A helical minibinder against a Vibrio hibernation-promoting factor

The starting design is a 75-residue, three-helix minibinder that lies across two helices and a strand of its target, a Vibrio ribosome hibernation-promoting factor of the HPF/YfiA family.

Target sequence: MKVSIIGKNIDITSSIREHIEAKFKKLEKWQVDLISCQANISTEPANQKKIEATVTVPKGQLVASAMDEDLYKAINEVEQKLERQLNKLSHKPEAKRNKVLNDELELLEETEA

Starting binder sequence: SNYYYMSFEEAIRELRRIKRLIRRKVRSRRLRRRIRRHIRAWLIYAFLGDELDDEELKRASMREYRRIMRLLRAA

Predicted complex (target, then binder):
Amino acid sequence: MKVSIIGKNIDITSSIREHIEAKFKKLEKWQVDLISCQANISTEPANQKKIEATVTVPKGQLVASAMDEDLYKAINEVEQKLERQLNKLSHKPEAKRNKVLNDELELLEETEA
Amino acid sequence: SNYYYMSFEEAIRELRRIKRLIRRKVRSRRLRRRIRRHIRAWLIYAFLGDELDDEELKRASMREYRRIMRLLRAA
Repeated sequence: MKVSIIGKNIDITSSIREHIEAKFKKLEKWQVDLISCQANISTEPANQKKIEATVTVPKGQLVASAMDEDLYKAINEVEQKLERQLNKLSHKPEAKRNKVLNDELELLEETEA
Repeated sequence: SNYYYMSFEEAIRELRRIKRLIRRKVRSRRLRRRIRRHIRAWLIYAFLGDELDDEELKRASMREYRRIMRLLRAA
């Protein structure tokens, strides 16, 4: 998975980049192909660090954000949020709602003309 | 929060109307692809917002739905 990192009012050090890449690599354990990730990181008022992540998967995009005084804690929280989303999206014994979603996403792909 | 929200089940029902509008009004292949990307996001965020009771995802779903409707009005 390719990870693009953009900083606003914060230096994106090699340490920050390595941490993001390592945490987001853990998301590959789910049976959902992860095409790419964009992480926007900014310093916010009150010494808060914000991360907004967009993860591209074959059928669409996942989004998560978090904010903390400790950027590494915010990164960990975003990874956990994305993990919970991937868990709900992964194929599991039938929830009718998962089947409805997957069927519609496949139909949207097939109607591409 | 006072924001309108459309549940996943409601989105699936509304999708039928949106598909009819696309077939009737949208001739451009490029615009159809663009609208379909927003439809996928809308449905995924509505599903996950409901499953996780996540307000951020619920708002993201409604942003995508409003984008779809703006594109259809402009078509």

All structures and effects on binding here come from a prediction model, and none is measured.

The binder's first helix rests on the target helix bearing Arg97, Val100, Leu101 and Glu104. Its second helix reaches from target Leu108, past the strand at Gln61, to Lys88 and Leu89, and its third meets target Ser65 and Lys81. Each design is compared with the baseline, the best design so far, and every replacement is in the binder.

The first design combines p.Phe8Gln and p.Glu9Asp. Phe8 lies against target Arg97, Val100 and Leu101, while Glu9 has no steady partner. The pair is expected to hurt greatly, and the model cannot place the binder confidently. A polar glutamine may suit this greasy patch poorly, but neither replacement is tested alone.

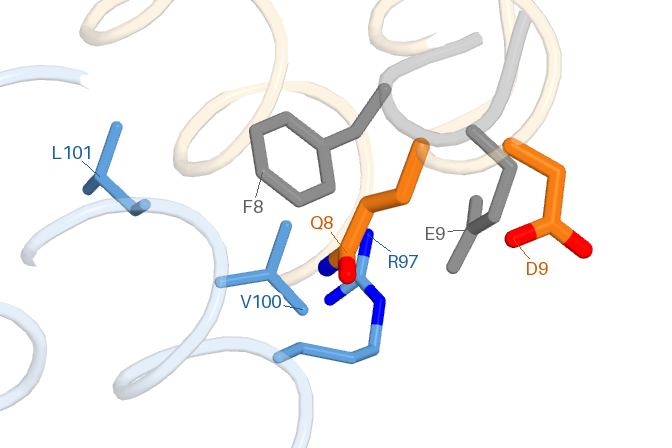
The p.Phe8Gln and p.Glu9Asp design is laid onto the earlier pose by target Arg97, Val100 and Leu101, with old side chains gray, new ones orange and target residues blue. Dashes in these pictures mark polar contacts in a single prediction; some don't hold up in repeat predictions, and the text doesn't count them.

Next, p.Glu56Asp shortens an acid that hydrogen-bonds to target Ser65 and forms a salt bridge with Lys81. Predicted binding is essentially unchanged, and the baseline stays. Asp56 only grazes Lys81, and the contacts do not explain why the loss costs so little.

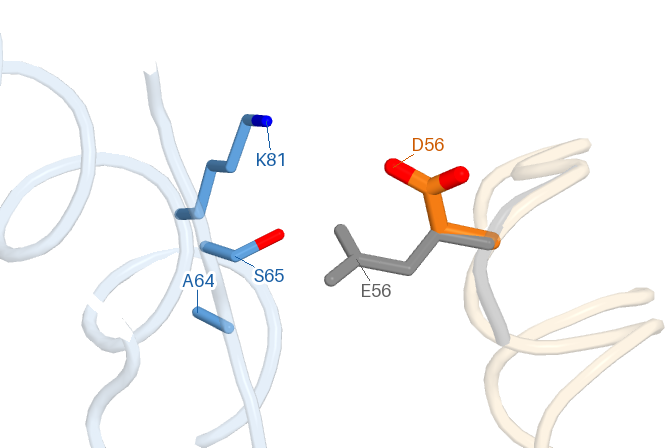
The p.Glu56Asp replacement is shown with target Ala64, Ser65 and Lys81.

With p.Ala41Asn, a second-helix residue that has no steady target contact acquires an amide. This is computed to be favorable and becomes the baseline. Asn41 hydrogen-bonds to both the backbone and the side chain of target Gln61, and binder Glu56 now also nestles against Ser65. The amide probably satisfies polar groups on the strand that alanine cannot.

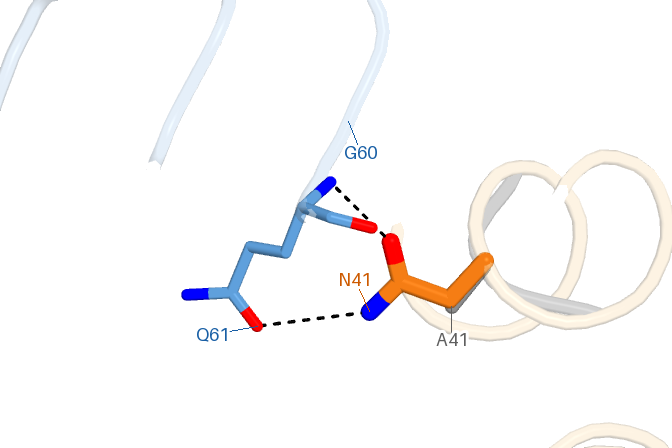
The p.Ala41Asn replacement is shown with target Gly60 and Gln61.

The p.Lys19Tyr design replaces a lysine that pairs with target Glu104. It is less likely to bind, by the model, and is dropped. Tyr19 hydrogen-bonds to Glu104 and touches Leu108, while binder Asn41 loses its bond to the Gln61 side chain. A neutral hydroxyl may be a poor substitute for a positive charge beside this acidic helix.

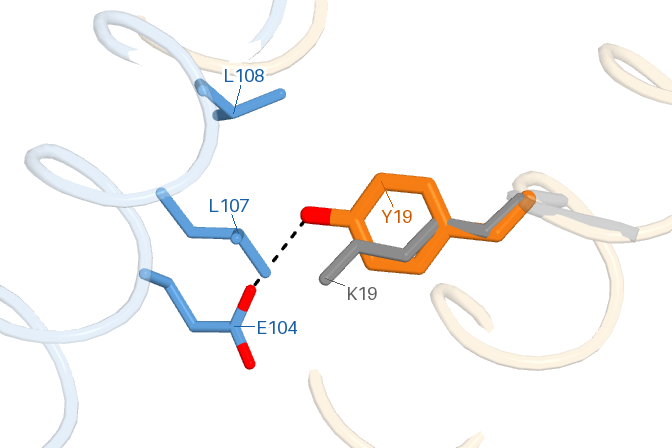
The p.Lys19Tyr replacement is shown with target Glu104, Leu107 and Leu108.

Then p.Ile44Phe enlarges a residue that sits against target Gly60 and Leu105. The change is computed to be strongly unfavorable and is not kept. Phe44 reaches widely, to target Val57, Lys59, Gly60, Leu62, Leu89, Leu101 and Leu105, but binder Arg40 and Asn41 lose hydrogen bonds to the Lys59 backbone and the Gln61 side chain. In these surroundings, the ring may gain its contacts at its neighbors' expense.

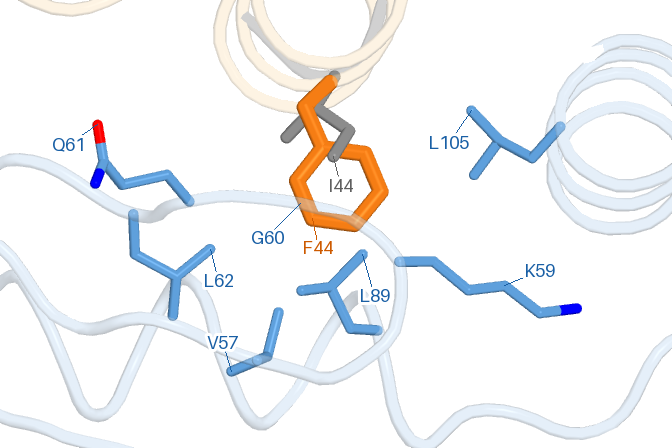
The p.Ile44Phe replacement is shown with target Val57, Lys59, Gly60, Leu62, Leu89 and Leu105.

The p.Glu56Asp replacement returns on the Asn41 baseline, where Glu56 touches target Ala64, Ser65 and Lys81. The model sees no real difference, so Glu56 remains. Asp56 again makes only a glancing contact with Lys81, and binder Asn41 loses its bond to the Gln61 side chain, neither at any evident cost.

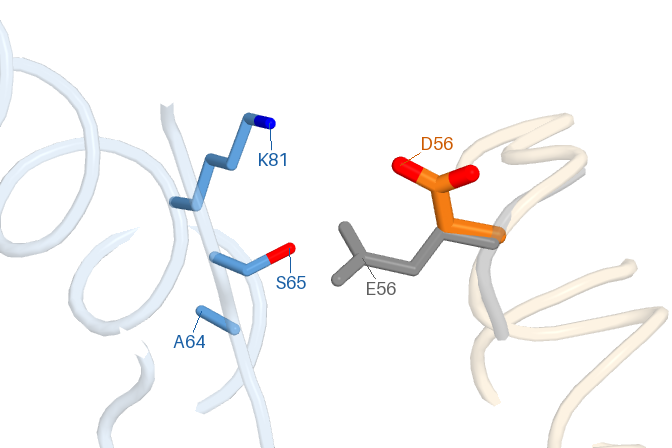
The p.Glu56Asp replacement on the Asn41 baseline is shown with target Ala64, Ser65 and Lys81.

In p.Phe47Lys, the residue replaced is a ring lodged among target Leu89, Arg97, Asn98 and Leu101. This design is far less likely to bind, by the model, and is discarded. No reliable pose emerges. Lysine presumably fills the hydrophobic site poorly and brings a positive charge close to Arg97.

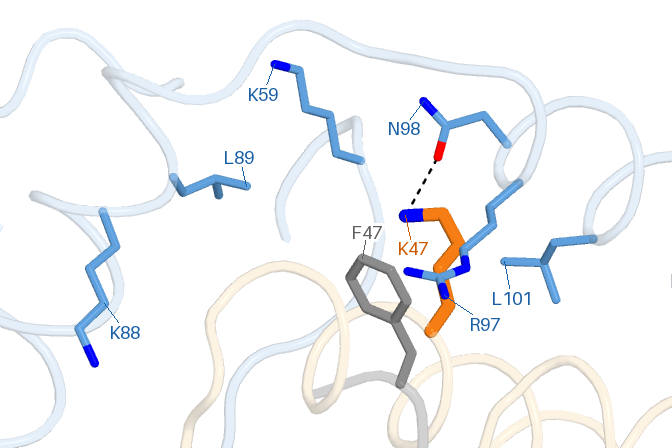
The p.Phe47Lys replacement is shown with target Leu89, Arg97, Asn98 and Leu101.

Another design joins p.Ile44Phe and p.Phe47Lys, altering the contacts with target Gly60 and Leu105 and with the site around Leu89 and Leu101. Together they are expected to hurt badly, and the baseline holds. The binder's placement is again uncertain, suggesting that a ring at 44 cannot make up for the one removed from 47.

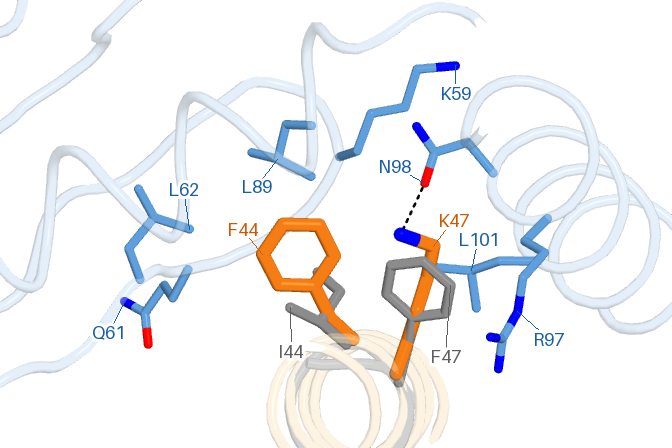
The p.Ile44Phe and p.Phe47Lys replacements are shown with target Lys59, Leu62, Leu89, Arg97 and Leu101.

Now p.Ile44Phe is paired with p.Tyr45Gln. Ile44 touches target Gly60 and Leu105, while Tyr45 covers Gln61 and Val63 and bonds to the Gln61 backbone. The combination is expected to help, and both replacements enter the baseline. Phe44 contacts target Val57, Lys59 through Leu62, and Leu89, and Gln45 keeps the backbone bond. Binder Arg40 moves its backbone bond from target Lys59 to Pro58 and gains a salt bridge with Glu109. Since Phe44 fares poorly beside Tyr45, the slimmer glutamine may give the ring room to settle. Gln45 is not tested with Ile44.

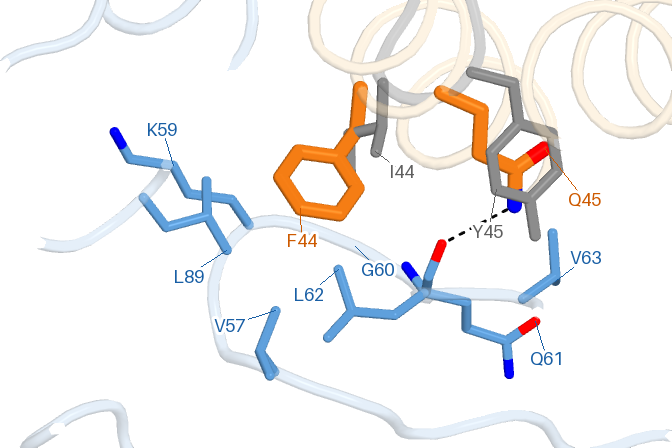
The p.Ile44Phe and p.Tyr45Gln replacements are shown with target Val57, Lys59, Gly60, Gln61, Leu62, Val63 and Leu89.

The next design carries p.Asn41Thr and p.Leu48Tyr. Asn41 bonds to the target's Gln61 backbone, and Leu48 rests on Lys88 and Leu89. The computed effect is very unfavorable, so neither is retained. Thr41 touches Gln61 without the hydrogen bond, and Tyr48 keeps only Leu89. The lost bond, the bulkier ring or both could be responsible.

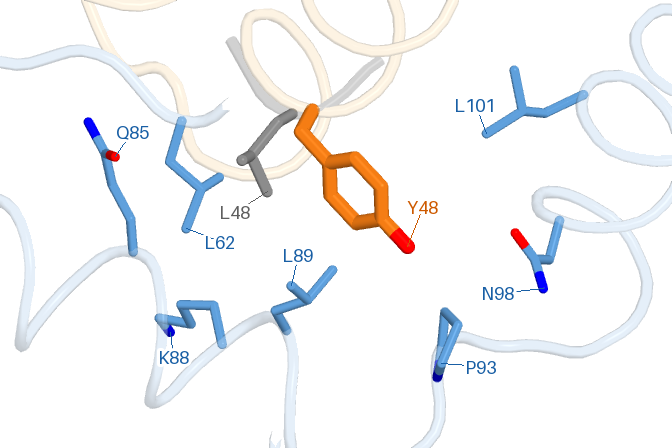
The p.Leu48Tyr replacement is shown with target Gln85, Lys88 and Leu89.

With p.Phe8Leu, an aliphatic side chain replaces the ring lying on target Arg97, Val100 and Leu101. The predicted effect is neutral, and Phe8 stays. Leu8 touches only Leu101, and binder Ile12 loses Val100. A smaller hydrophobic residue apparently suffices here.

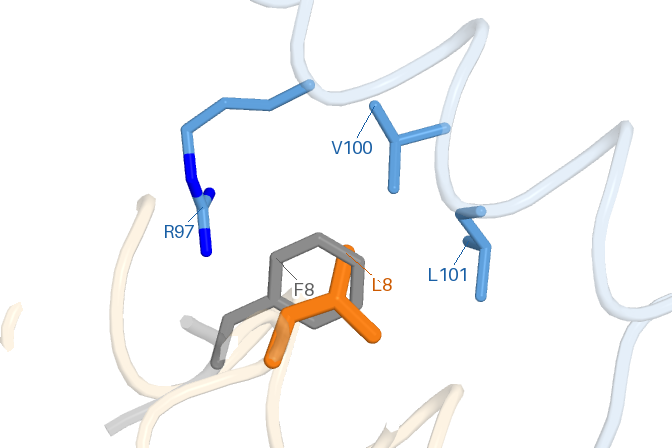
The p.Phe8Leu replacement is shown with target Arg97, Val100 and Leu101.

The p.Glu51His replacement removes an acid that bridges target Lys88 and Arg97, touches Pro93 and bonds to the Glu94 backbone. By the model, binding becomes much less likely, and the design is set aside. His51 still touches Lys88 and Arg97 and hydrogen-bonds to Glu94, but both salt bridges vanish, as does the one from binder Asp50 to Arg97. This basic patch seems to need a negative charge.

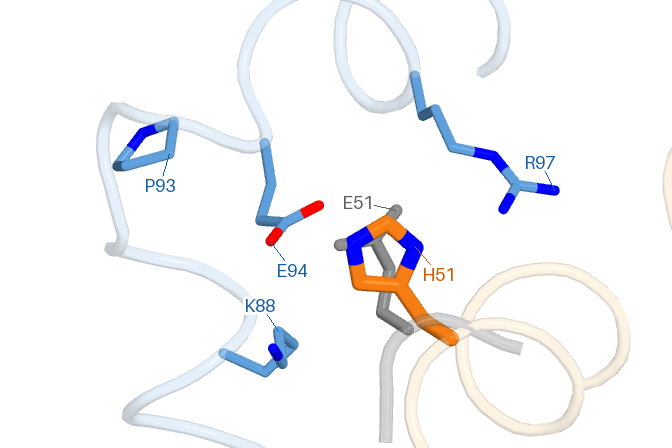
The p.Glu51His replacement is shown with target Lys88, Pro93, Glu94 and Arg97.

Next, p.Glu56Arg reverses the charge of the residue that meets target Ala64, Ser65 and Lys81. It is expected to hurt severely and is rejected. The model finds no convincing arrangement of the complex, plausibly because the long, positive arginine is repelled by Lys81.

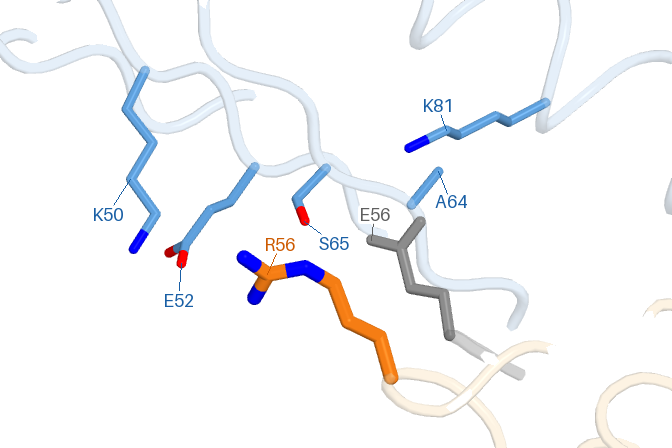
The p.Glu56Arg replacement is shown with target Lys50, Glu52, Ala64, Ser65 and Lys81.

The p.Phe44Trp and p.Leu48Thr design alters the ring between the target strand and Leu89, along with the leucine on Lys88 and Leu89. It is computed to be highly unfavorable, leaving the baseline in place. Trp44 touches the same residues as Phe44, Thr48 scarcely reaches Leu89, and binder Arg40 loses target Pro58 and Gly60. Crowding at 44 or lost hydrophobic cover at 48 could explain this.

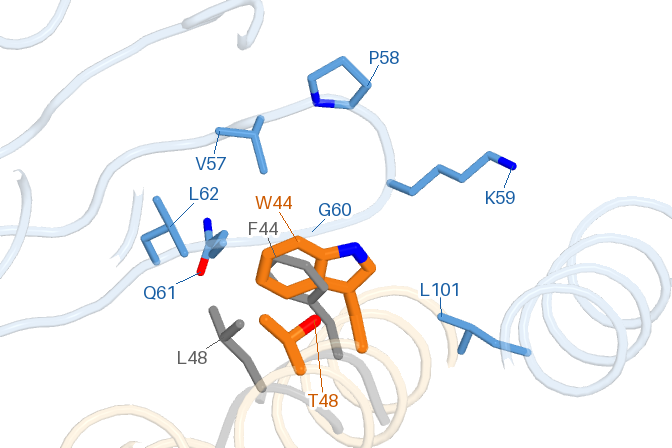
The p.Phe44Trp and p.Leu48Thr replacements are shown with target Val57 through Leu62 and Leu101.

On the baseline containing Phe44 and Gln45, p.Glu56Asp again shortens the acid that contacts target Ala64, Ser65 and Lys81. Here it is expected to help, and it is carried forward. Asp56 preserves all those interactions, including the salt bridge. Binder Asp54 gains a hydrogen bond to target Gln85, and binder Leu57 reaches target Leu62. The changes at 44 and 45 may have positioned the third helix so that the shorter acid fits.

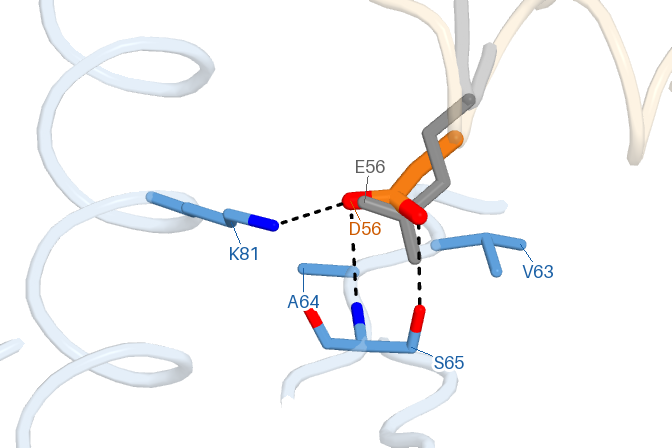
The p.Glu56Asp replacement on the Phe44 and Gln45 baseline is shown with target Val63, Ala64, Ser65 and Lys81.

Then p.Phe44Asn and p.Leu48Val shrink the residues touching the target's Val57 to Leu62 stretch, Lys88 and Leu89. This design is much less likely to bind, by the model, and is not adopted. Asn44 bonds to the Lys59 backbone and touches Leu89 but gives up the ring's other contacts, while Val48 meets Gln85, Lys88 and Leu89. Lost hydrophobic packing is a plausible cause, though the two effects cannot be separated.

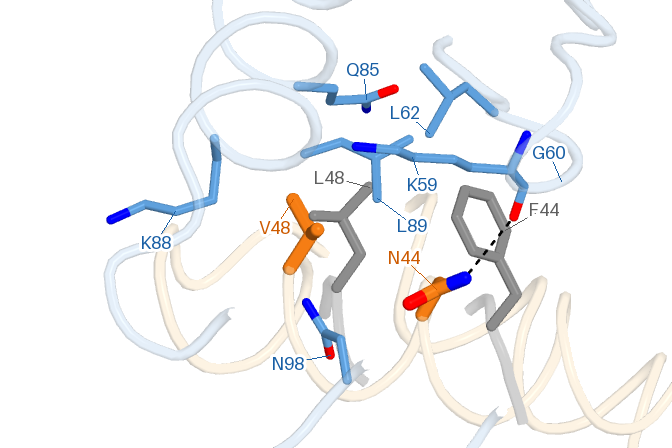
The p.Phe44Asn and p.Leu48Val replacements are shown with target Lys59, Gly60, Leu62, Gln85, Lys88 and Leu89.

The best design overall carries p.Ala41Asn, p.Ile44Phe, p.Tyr45Gln and p.Glu56Asp. It has a confidently modelled interface and is far more likely to bind than the starting design, by the model.

Final binder sequence: SNYYYMSFEEAIRELRRIKRLIRRKVRSRRLRRRIRRHIRNWLFQAFLGDELDDEDLKRASMREYRRIMRLLRAA

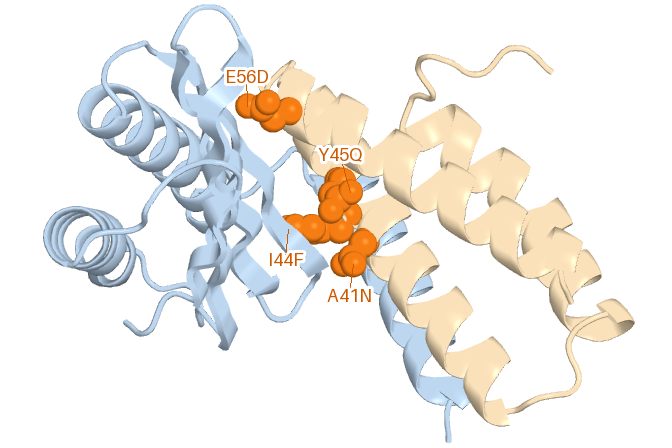
The whole final complex is shown with the target pale blue, the binder pale orange and the side chains that differ from the start as orange spheres.

For this target, the predictions favor a hydrophobic center bordered by matched polar groups. In the center, binder Phe47 sits by target Leu101, and Phe44 lies between the strand and Leu89, provided it has Gln45 beside it rather than tyrosine. Leu48 is worth keeping, although its alternatives are tested only in pairs, and position 8 accepts phenylalanine or leucine.

Around that center, the predictions favor binder Asn41 bonding to target Gln61, Lys19 facing target Glu104, and Glu51 between target Lys88 and Arg97. Position 56 calls for an acid near target Ser65 and Lys81, with aspartate preferred once Phe44 and Gln45 are present. They disfavor positive charge at 47 or 56, and giving up the salt bridges at 19 or 51 even in return for new contacts.